The surface this binder covers is mostly loops, with a stretch of helix alongside, and it mixes prolines and other nonpolar side chains with a few acidic ones. It belongs to a ubiquitin-like protease family domain from an unclassified Peniophora fungus.

Target sequence: MSSALPDPDATLTPLLPSSLYICLVQIPIPDKFHWALYVTDSQSTATCHQWTEHPGARNAGKAEGYKINVDLPFVTDMTDTNVQNIAFIRINAYRPPPSLTVTEYMKQLFDGIFEGYPTIFENRRKGITCRTWLMRALERLRVAGHFPGLSAAEVATYEHSAIEIGKRAEVPVMVEGNMRIVTEVTAM

Starting binder, 68 residues: RRRRRRTRRERRREYRRKLRELRRLVKRVEESGSPDDFNDLRDFASNNPDDYNEKLHKQALRFLDDLE

Co-folded model of the target and the binder:
């Protein structure tokens, strides 16, 4: 967290190069979050990978889909739709691919995790959420060798760890009168 | 005639207020299931579409689509 970030309406959160972050975003259900995965290249330019509501025709007929936002030179306390980012949580065990283009590598790796259904209700009944999508993405990263030495069970523990970090990080966001509303930037 | 820009403090306070209200309305619908509570949530979501909580309002509308 930086106290000197320039911002009329947002705080710039510096992300480390060649790193992997879980981002937890505030939603209208307490103690739950929207989950997104941020991957930085060697220049700290980020790409956001997530399972979320469809904005485009590519996923016509489906309630949710895999969405990618490329070329993000920085992140802020708020999303581009003015929703509070609660935490960016770096996974220390992550080792980047040797690929020249991390973004295309990850796009191929994460493709097809879920098909998705026409309604949110159908997705939830099948266990399809932004959180379960992200956990499957982490397992794909593990299988591809990006968490050397970690078992599937050890990677699965990141889910609970991230939730606990998110719960703690949300407390100050909701304190009335608190002017220091900043996204938690940490590691696990 | 220009609208006065809200300060960072004012925007954050309004965000927190709107989120608390949305959470309260969602909880009431889940607990009661009453038509009045459902209409209150729908009214809130419809009346706050684009100022500062656009994603929250879209999530509220999608939550309404998932209720009977």
């Amino acid at each position: 967290m930086s106290s000197a970030l320039p911002d009329p309406d947002a705080t710039l959160t510096p992300l480390l190069p060649s790193s992997l972050y879980i981002c937890l975003v505030q939603i209208p259900i307490p103690d739950k979050f929207h989950w997104a995965l941020y991957v930085t290249d060697s220049q700290s330019t980020a790409t956001c990978h997530q399972w979320t509501e469809h904005p485009g025709a590519r996923n016509a007929g489906k309630a949710e889909g895999y969405k990618i936002n490329v070329d993000l030179p920085f992140v802020t306390d708020m999303t581009d739709t003015n929703v509070q980012n609660i935490a960016f949580i770096r996974i220390n065990a992550y080792r980047p691919p040797p690929s020249l283009t991390v973004t295309e590598y990850m796009k191929q790796l994460f493709d097809g995790i879920f098909e998705g259904y026409p309604t949110i209700f159908e997705n939830r009944r099948k266990g399809i959420t932004c959180r379960t999508w992200l956990m499957r993405a982490l397992e794909r990263l593990r299988v591809a060798g990006h968490f050397p030495g970690l078992s599937a069970a050890e990677v699965a523990t990141y889910e609970h760890s991230a939730i606990e970090i998110g719960k703690r990080a949300e407390v100050p966001v909701m304190v009335e009168g608190n002017m220091r509303i900043v996204t938690e930037v940490t590691a696990m | 005639r220009r609208r006065r820009r809200r300060t960072r403090r004012e925007r954050r306070r309004e965000y927190r207020r709107k989120l608390r209200e949305l959470r309260r309305l969602v909880k009431r619908v889940e607990e009661s299931g009453s038509p009045d509570d459902f209409n209150d949530l729908r009214d809130f979501a419809s009346n706050n579409p684009d100022d500062y909580n656009e994603k929250l309002h879209k999530q509220a509308l999608r939550f309404l689509d998932d209720l009977e």

The binder's arginine-rich first helix runs past the target's Q26–P30 loop, its loop around V83 and its helix carrying E170 and M174. The binder's third helix adds contacts beside it. All structures and binding effects here come from computation, not experiment. Each design edits the best design so far and is compared with it.

## Design 1: positions 9 and 15

Do R9→M and Y15→N sacrifice predicted binding strength?

Result: Yes, predicted strength falls. Binder R9 originally rests against target M179, while Y15 hydrogen-bonds to target Q26 and the Q84 backbone and touches M78 and V83. The variant has no reliable pose. Asparagine may be too small to replace the ring, but either edit could be responsible.

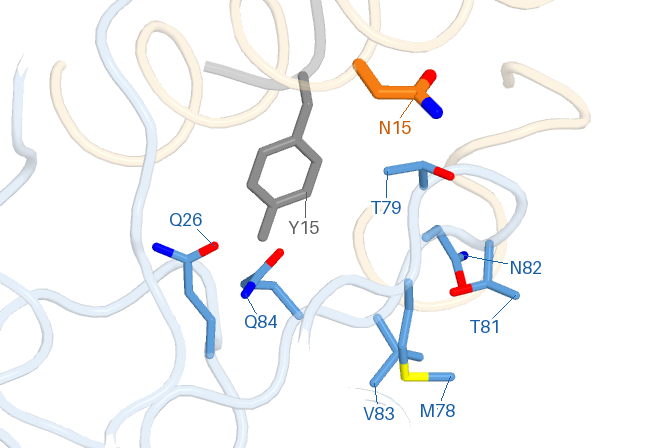
Y15→N near target Q26, M78, V83 and Q84, with the old side chain gray, the new one orange and target residues blue. These views use one predicted model apiece and draw its polar contacts as dashes; a bond that most other predictions lack is treated as absent in the text.

## Design 2: positions 11 and 54

Is predicted binding enhanced by R11→A and E54→D?

Result: No, it is diminished. Binder R11 forms a salt bridge with target D9, which alanine cannot do, while E54 has no lasting target contact. The lost charge pair is a plausible cause, though the variant's placement is too uncertain to tell.

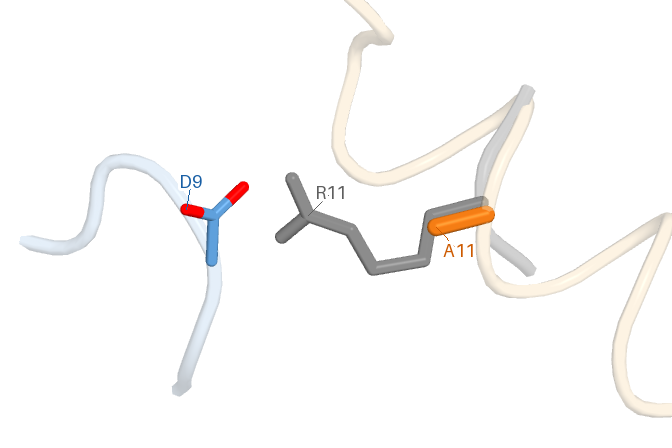
R11→A beside target D9, with the variant laid onto the earlier pose.

## Design 3: positions 23 and 26

Would R23→W with V26→T be preferred over the starting design?

Result: Yes, it is predicted to bind far better. Binder R23 touches target P28 and P30, hydrogen-bonds to the I27 backbone and pairs with E170. Tryptophan trades that salt bridge for a hydrogen bond to E170 and spreads across P28, I29, P30, M174 and V175. Its broad ring seems suited to this largely nonpolar patch.

Binder V26 has no steady contact, but threonine, similar in size and bearing a hydroxyl, hydrogen-bonds to the target's P28 backbone and touches I29 and P30. The pose also shifts: binder L19 gains target I27 and P28, Y15 swaps its Q26 hydrogen bond for one to the N82 backbone, and R8 and R9 leave D77 and M179. Neither edit can claim the gain alone, and both carry forward.

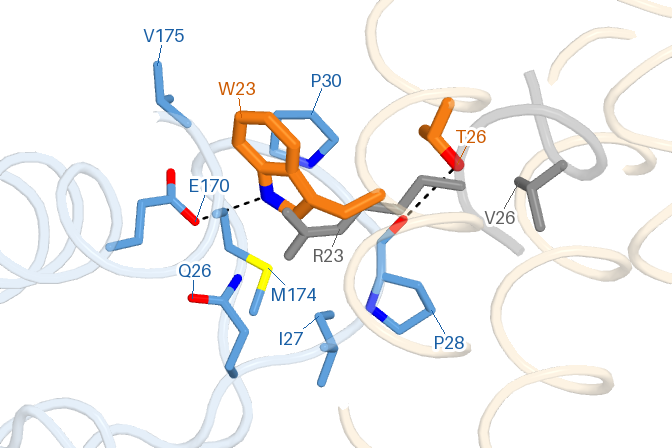
R23→W and V26→T among target P28, P30, E170, M174 and V175.

## Design 4: positions 8 and 27

Do R8→H and K27→M cost binding strength?

Result: Yes, the predicted loss is large. Binder R8 has no steady contact at this stage, and K27 leans on target P30. Both edits remove positive charge, but the old contacts do little to explain why the variant cannot be placed reliably.

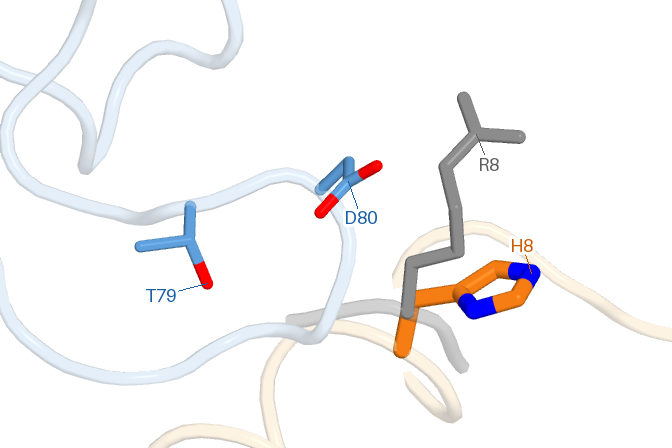
R8→H near target T79 and D80.

## Design 5: positions 8 and 20

Do R8→N and R20→Q enhance binding to the target?

Result: No, predicted binding is greatly diminished. Binder position 8 lacks a steady contact either way. R20 hydrogen-bonds to the target's M174 backbone and lies along M174, G177 and M179. The shorter glutamine bonds to the V173 backbone and keeps only M174 of those three, so lost reach may contribute.

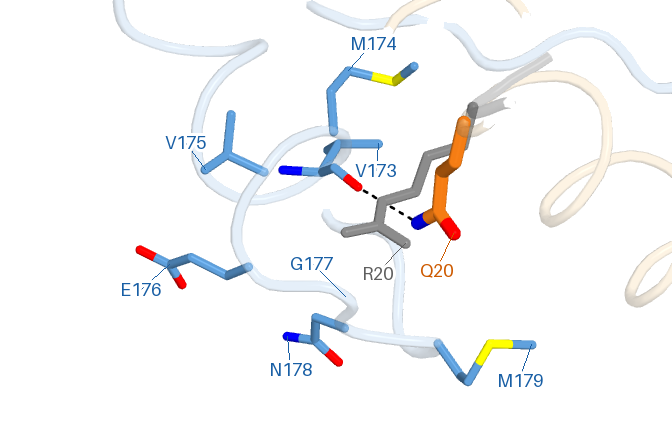
R20→Q beside target V173, M174, G177 and M179.

## Design 6: positions 15 and 23

Would Y15→S with W23→L be favored over the best design so far?

Result: No, the reference is predicted to bind far better. Binder Y15 covers target N82 and V83, and W23 spans the proline loop and the E170 helix. Both replacements are smaller, and leucine cannot hydrogen-bond to E170. No dependable pose emerges, perhaps because two broad contact surfaces shrink at once.

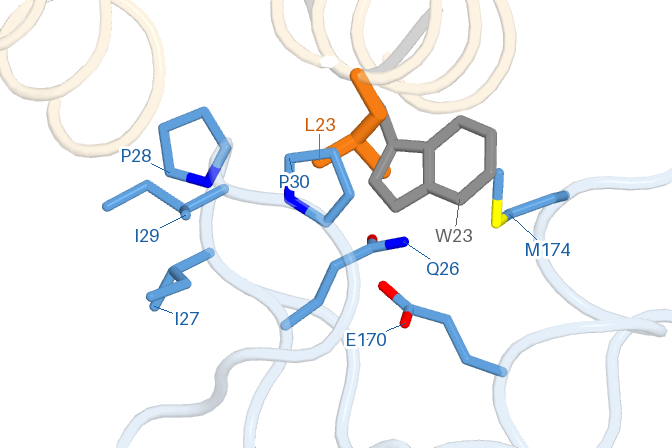
W23→L near target P28, P30, E170 and M174.

## Design 7: positions 15 and 16

Do Y15→F and R16→L sacrifice binding strength?

Result: No, predicted strength is preserved. Binder F15 loses the hydrogen bond to the target's N82 backbone but rests against T81, N82 and V83. L16 gives up arginine's salt bridge with target D77 and hydrogen bonds to Q84 and the M179 backbone, simply touching those last two. Binder R12 picks up a bond to Q84, possibly compensating, while W23 loses I29. With no gain, neither edit is kept.

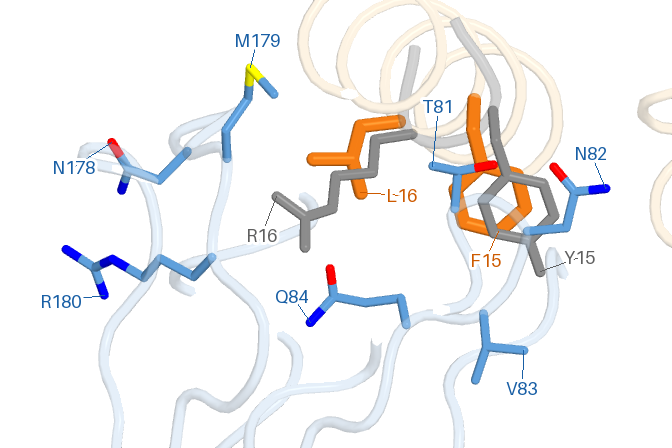
R16→L and Y15→F near target T81, N82, V83, Q84 and M179.

## Design 8: positions 16 and 56

Is binding enhanced by R16→L together with L56→I?

Result: Yes, predicted binding is enhanced. Binder L16 again drops arginine's polar contacts and only grazes target Q84 and M179. R12 again bonds to Q84, and W23 loses I29. Binder position 56, in the third helix, touches target P28 as either leucine or isoleucine. These contacts offer no clear reason for the gain, and both edits carry forward.

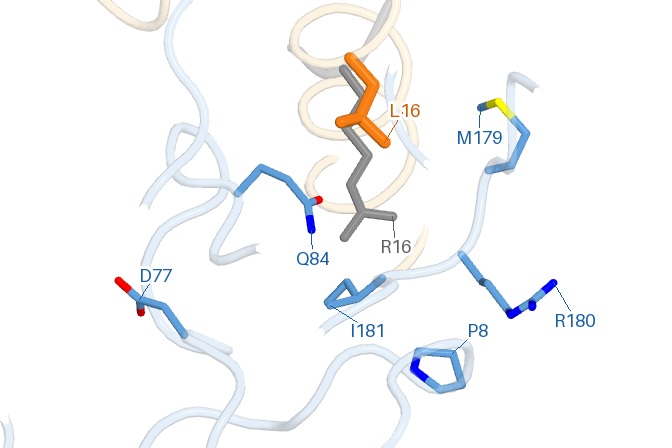
R16→L near target D77, Q84, M179 and I181.

## Design 9: positions 28 and 30

Would R28→K with E30→Q be preferred for engaging the target?

Result: No; neither design is predicted to bind better. Binder position 28 stays positive and without steady contact, and Q30 touches target P30 just as E30 does. Proline offers no charge to pair with, which may explain the tolerance. Binder R9 gains a salt bridge with target D9, but the edits are not kept.

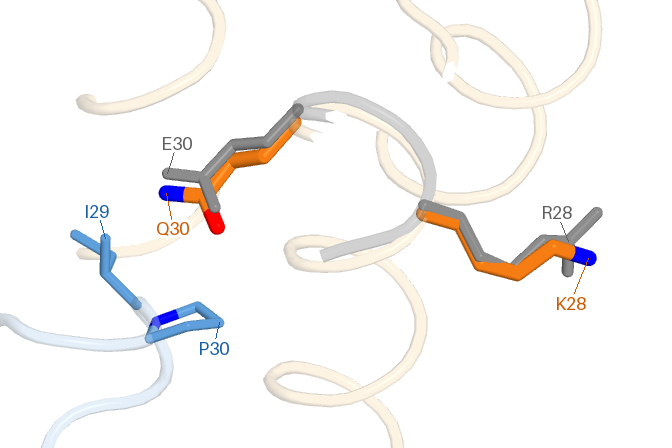
E30→Q and R28→K near target I29 and P30.

## Design 10: positions 15 and 30

Do Y15→F and E30→Q give up binding strength?

Result: No, it holds steady in the prediction. Binder F15 stays against target N82 and V83, losing T81 and the backbone hydrogen bond, and Q30 keeps target P30. The tyrosine hydroxyl appears dispensable here, but nothing is gained or carried forward.

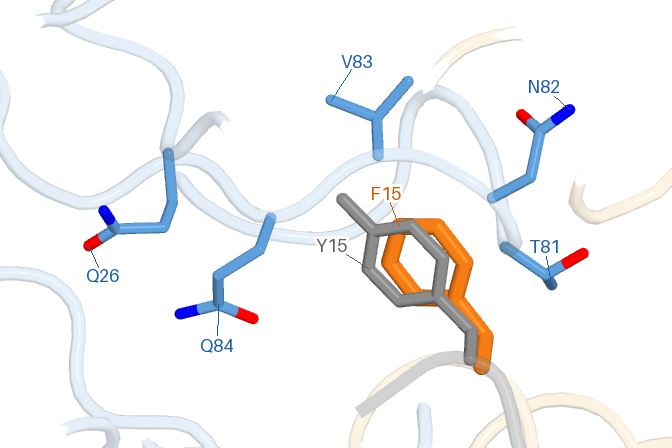
Y15→F beside target T81, N82 and V83.

## Design 11: positions 22 and 30

Is binding improved by L22→Q and E30→Q?

Result: No, it is predicted to be much weaker. Binder positions 22 and 30 still touch target P28 and P30, respectively. Since E30→Q is tolerated in designs 9 and 10, suspicion falls on L22→Q. A polar amide is probably a poorer partner than leucine for a proline ring.

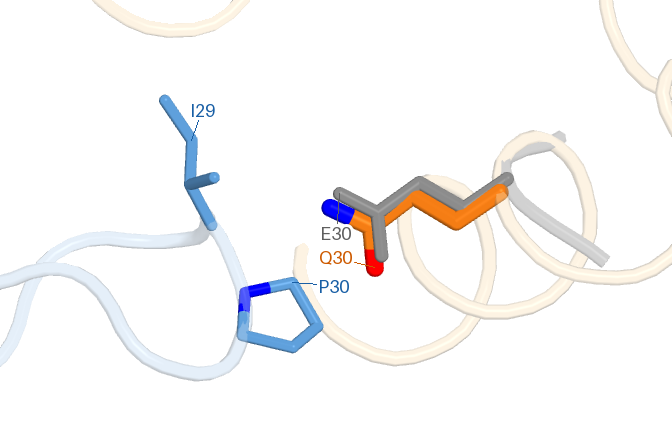
E30→Q beside target I29 and P30.

## Design 12: positions 52 and 55

Would Y52→F with K55→T be preferred over the best design so far?

Result: No, the reference is far ahead in predicted binding. Binder Y52, in a loop, has a hydrogen bond with target N82 that involves backbone, and K55 only brushes target T52. The variant has no trustworthy pose. Losing the hydroxyl could matter, as could putting threonine, a poor helix former, in the third helix.

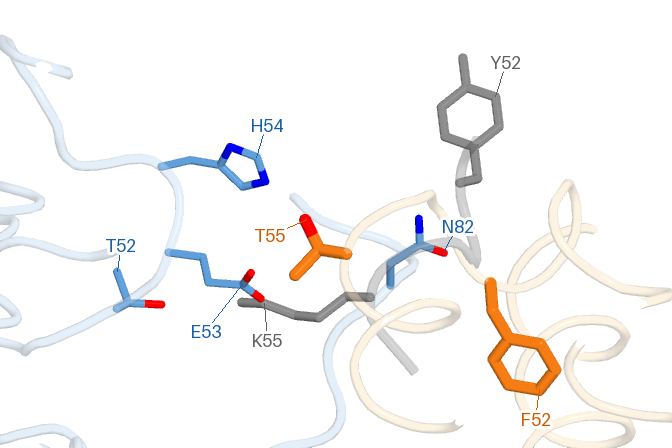
Y52→F and K55→T near target T52, E53 and N82, with the variant laid onto the earlier pose.

## Design 13: positions 22 and 52

Do L22→Q and Y52→F sacrifice binding strength?

Result: Yes, a great deal of predicted strength is lost. Binder Q22 still meets target P28, but F52 loses the N82 bond and has no steady contact. The pose shifts, parting binder R8 and R12 from target T81 and breaking R62's salt bridge with target E53. Both edits appear in earlier setbacks, so their shares are unclear.

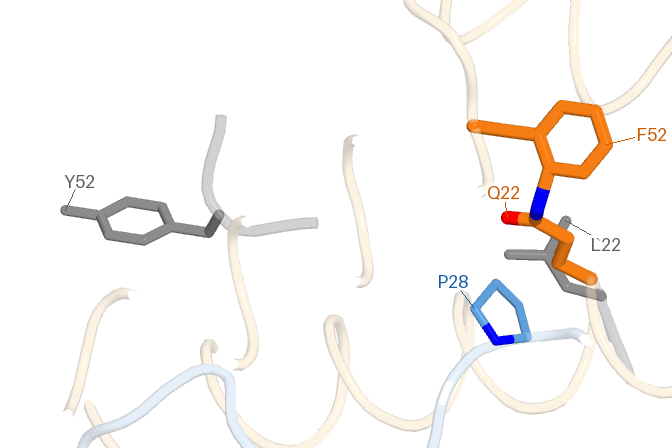
Y52→F and L22→Q with target P28, the old binder laid onto the new pose.

## Design 14: positions 15 and 24

Is binding enhanced by Y15→F with R24→L?

Result: No, predicted binding drops sharply. Binder F15 keeps target T81, N82 and V83, minus the hydrogen bond, and position 24 only grazes target M174 either way. Binder R20 even gains backbone bonds to M174 and V175. Earlier tolerance of Y15→F points toward R24→L, but the contacts do not explain the loss.

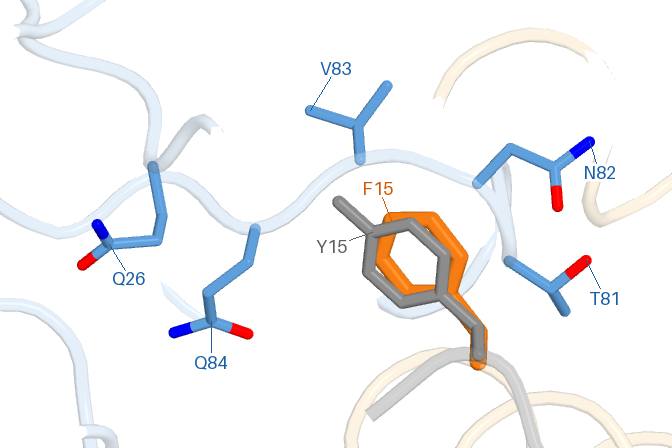
Y15→F near target Q26, T81, N82 and V83.

## Design 15: positions 8 and 23

Would R8→F with W23→Y be the preferred binder?

Result: No, the reference is predicted to bind better. Binder R8 now hydrogen-bonds to the target's L5 backbone and touches T81; phenylalanine loses that bond and touches D7 and T81. Y23 retains most of tryptophan's contacts, including the E170 hydrogen bond, but exchanges target V175 for I29. The smaller ring or the lost arginine could account for the decline.

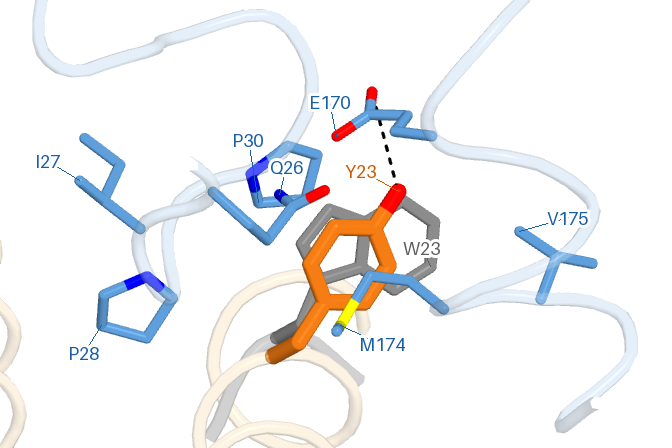
W23→Y among target P28, P30, E170, M174 and V175.

## Design 16: positions 19 and 63

Do L19→F and F63→L cost binding strength?

Result: Yes, the modelled cost is large. Binder L19 nestles among target Q26, I27, P28, Q84 and M174, while F63 rests against target I29. The variant finds no convincing placement. Phenylalanine may crowd the first site, and leucine may cover the second less well.

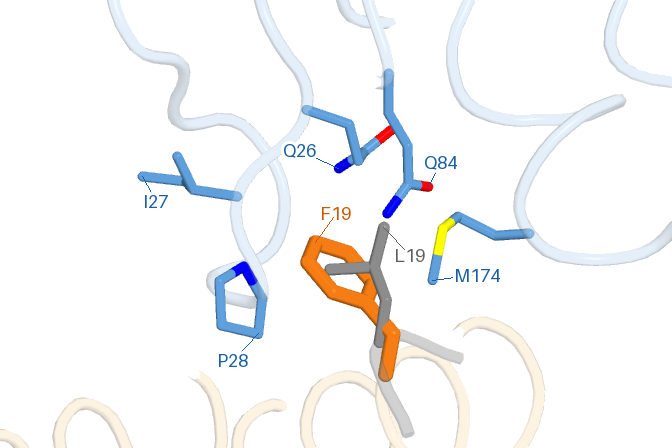
L19→F among target Q26, I27, P28, Q84 and M174.

## Design 17: positions 19 and 20

Do L19→V and R20→E strengthen binding?

Result: No, it is predicted to weaken greatly, and the pose is uncertain. Valine may underfill binder L19's site. Binder R20 touches target M174 and G177 and donates a hydrogen bond to the V173 backbone, a role that negatively charged glutamate cannot fill.

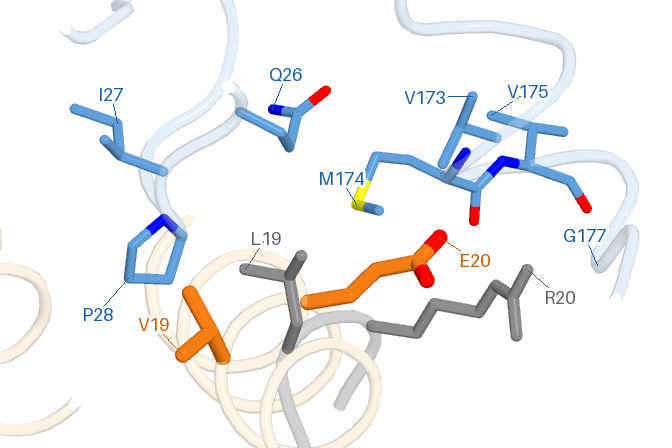
L19→V and R20→E near target P28, V173, M174 and G177, with the variant laid onto the earlier pose.

## Design 18: positions 22 and 23

Would L22→Q with W23→P be favored over the best design so far?

Result: No, predicted binding strongly favors the reference. Binder L22 and W23 both cover target P28, and W23 also reaches E170 and M174. The variant has no credible pose. Proline removes the large ring and probably disrupts the helix, on top of the already suspect L22→Q.

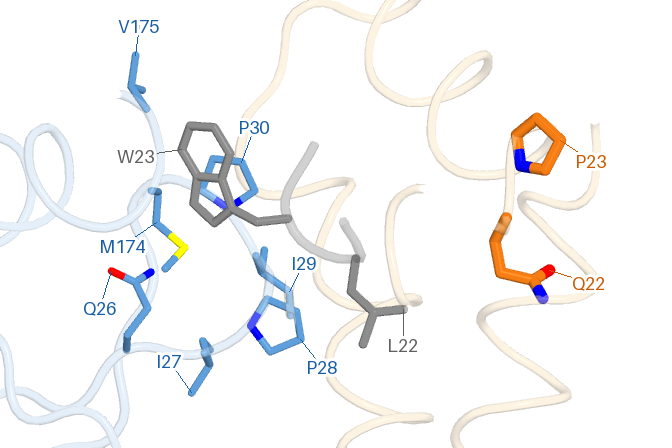
W23→P and L22→Q near target P28, P30 and M174, with the variant laid onto the earlier pose.

## What this target wants

The overall best is design 8, carrying R16→L, R23→W, V26→T and L56→I. It is predicted to bind far better than the start, with a confidently modelled interface.

Final sequence: RRRRRRTRRERRREYLRKLRELWRLTKRVEESGSPDDFNDLRDFASNNPDDYNEKIHKQALRFLDDLE

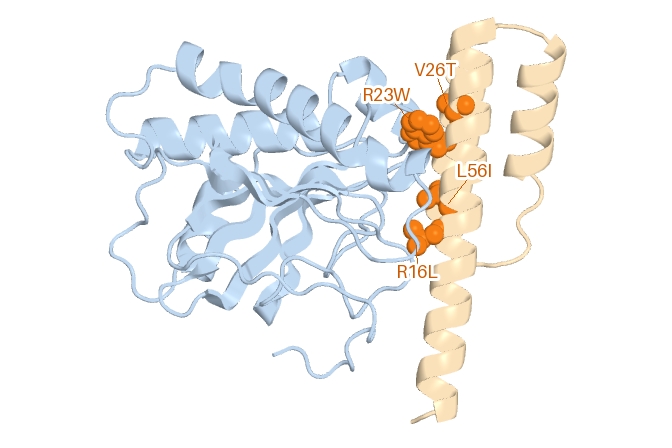
The final complex, with the target pale blue, the binder pale orange and side chains that differ from the start as orange spheres.

The predictions favor nonpolar cover over the target's I27–P30 loop and M174. Binder L19, L22 and W23 form the center of that cover, with tryptophan also bonding to target E170 and the small, polar T26 bonding to the P28 backbone. From the third helix, I56, Q59 and F63 meet the same loop.

Around this center, the predictions favor an aromatic ring at binder position 15 against target N82 and V83, arginine at 20 for the backbone near M174, and tyrosine at 52 beside N82. Binder R12 bonds to target Q84 and nearby backbone, and K58 and R62 pair with target E53. Position 16 can do without arginine, and conservative edits at 28 and 30 are tolerated.

The predictions disfavor resizing L19, making position 22 polar, shrinking the rings at 15 and 23, and placing proline in the first helix. Designs that remove the positive charge at binder position 8, 20, 24 or 27 also fare worse, even where contacts are sparse. Because every edit comes paired with another, these preferences for single positions remain inferences.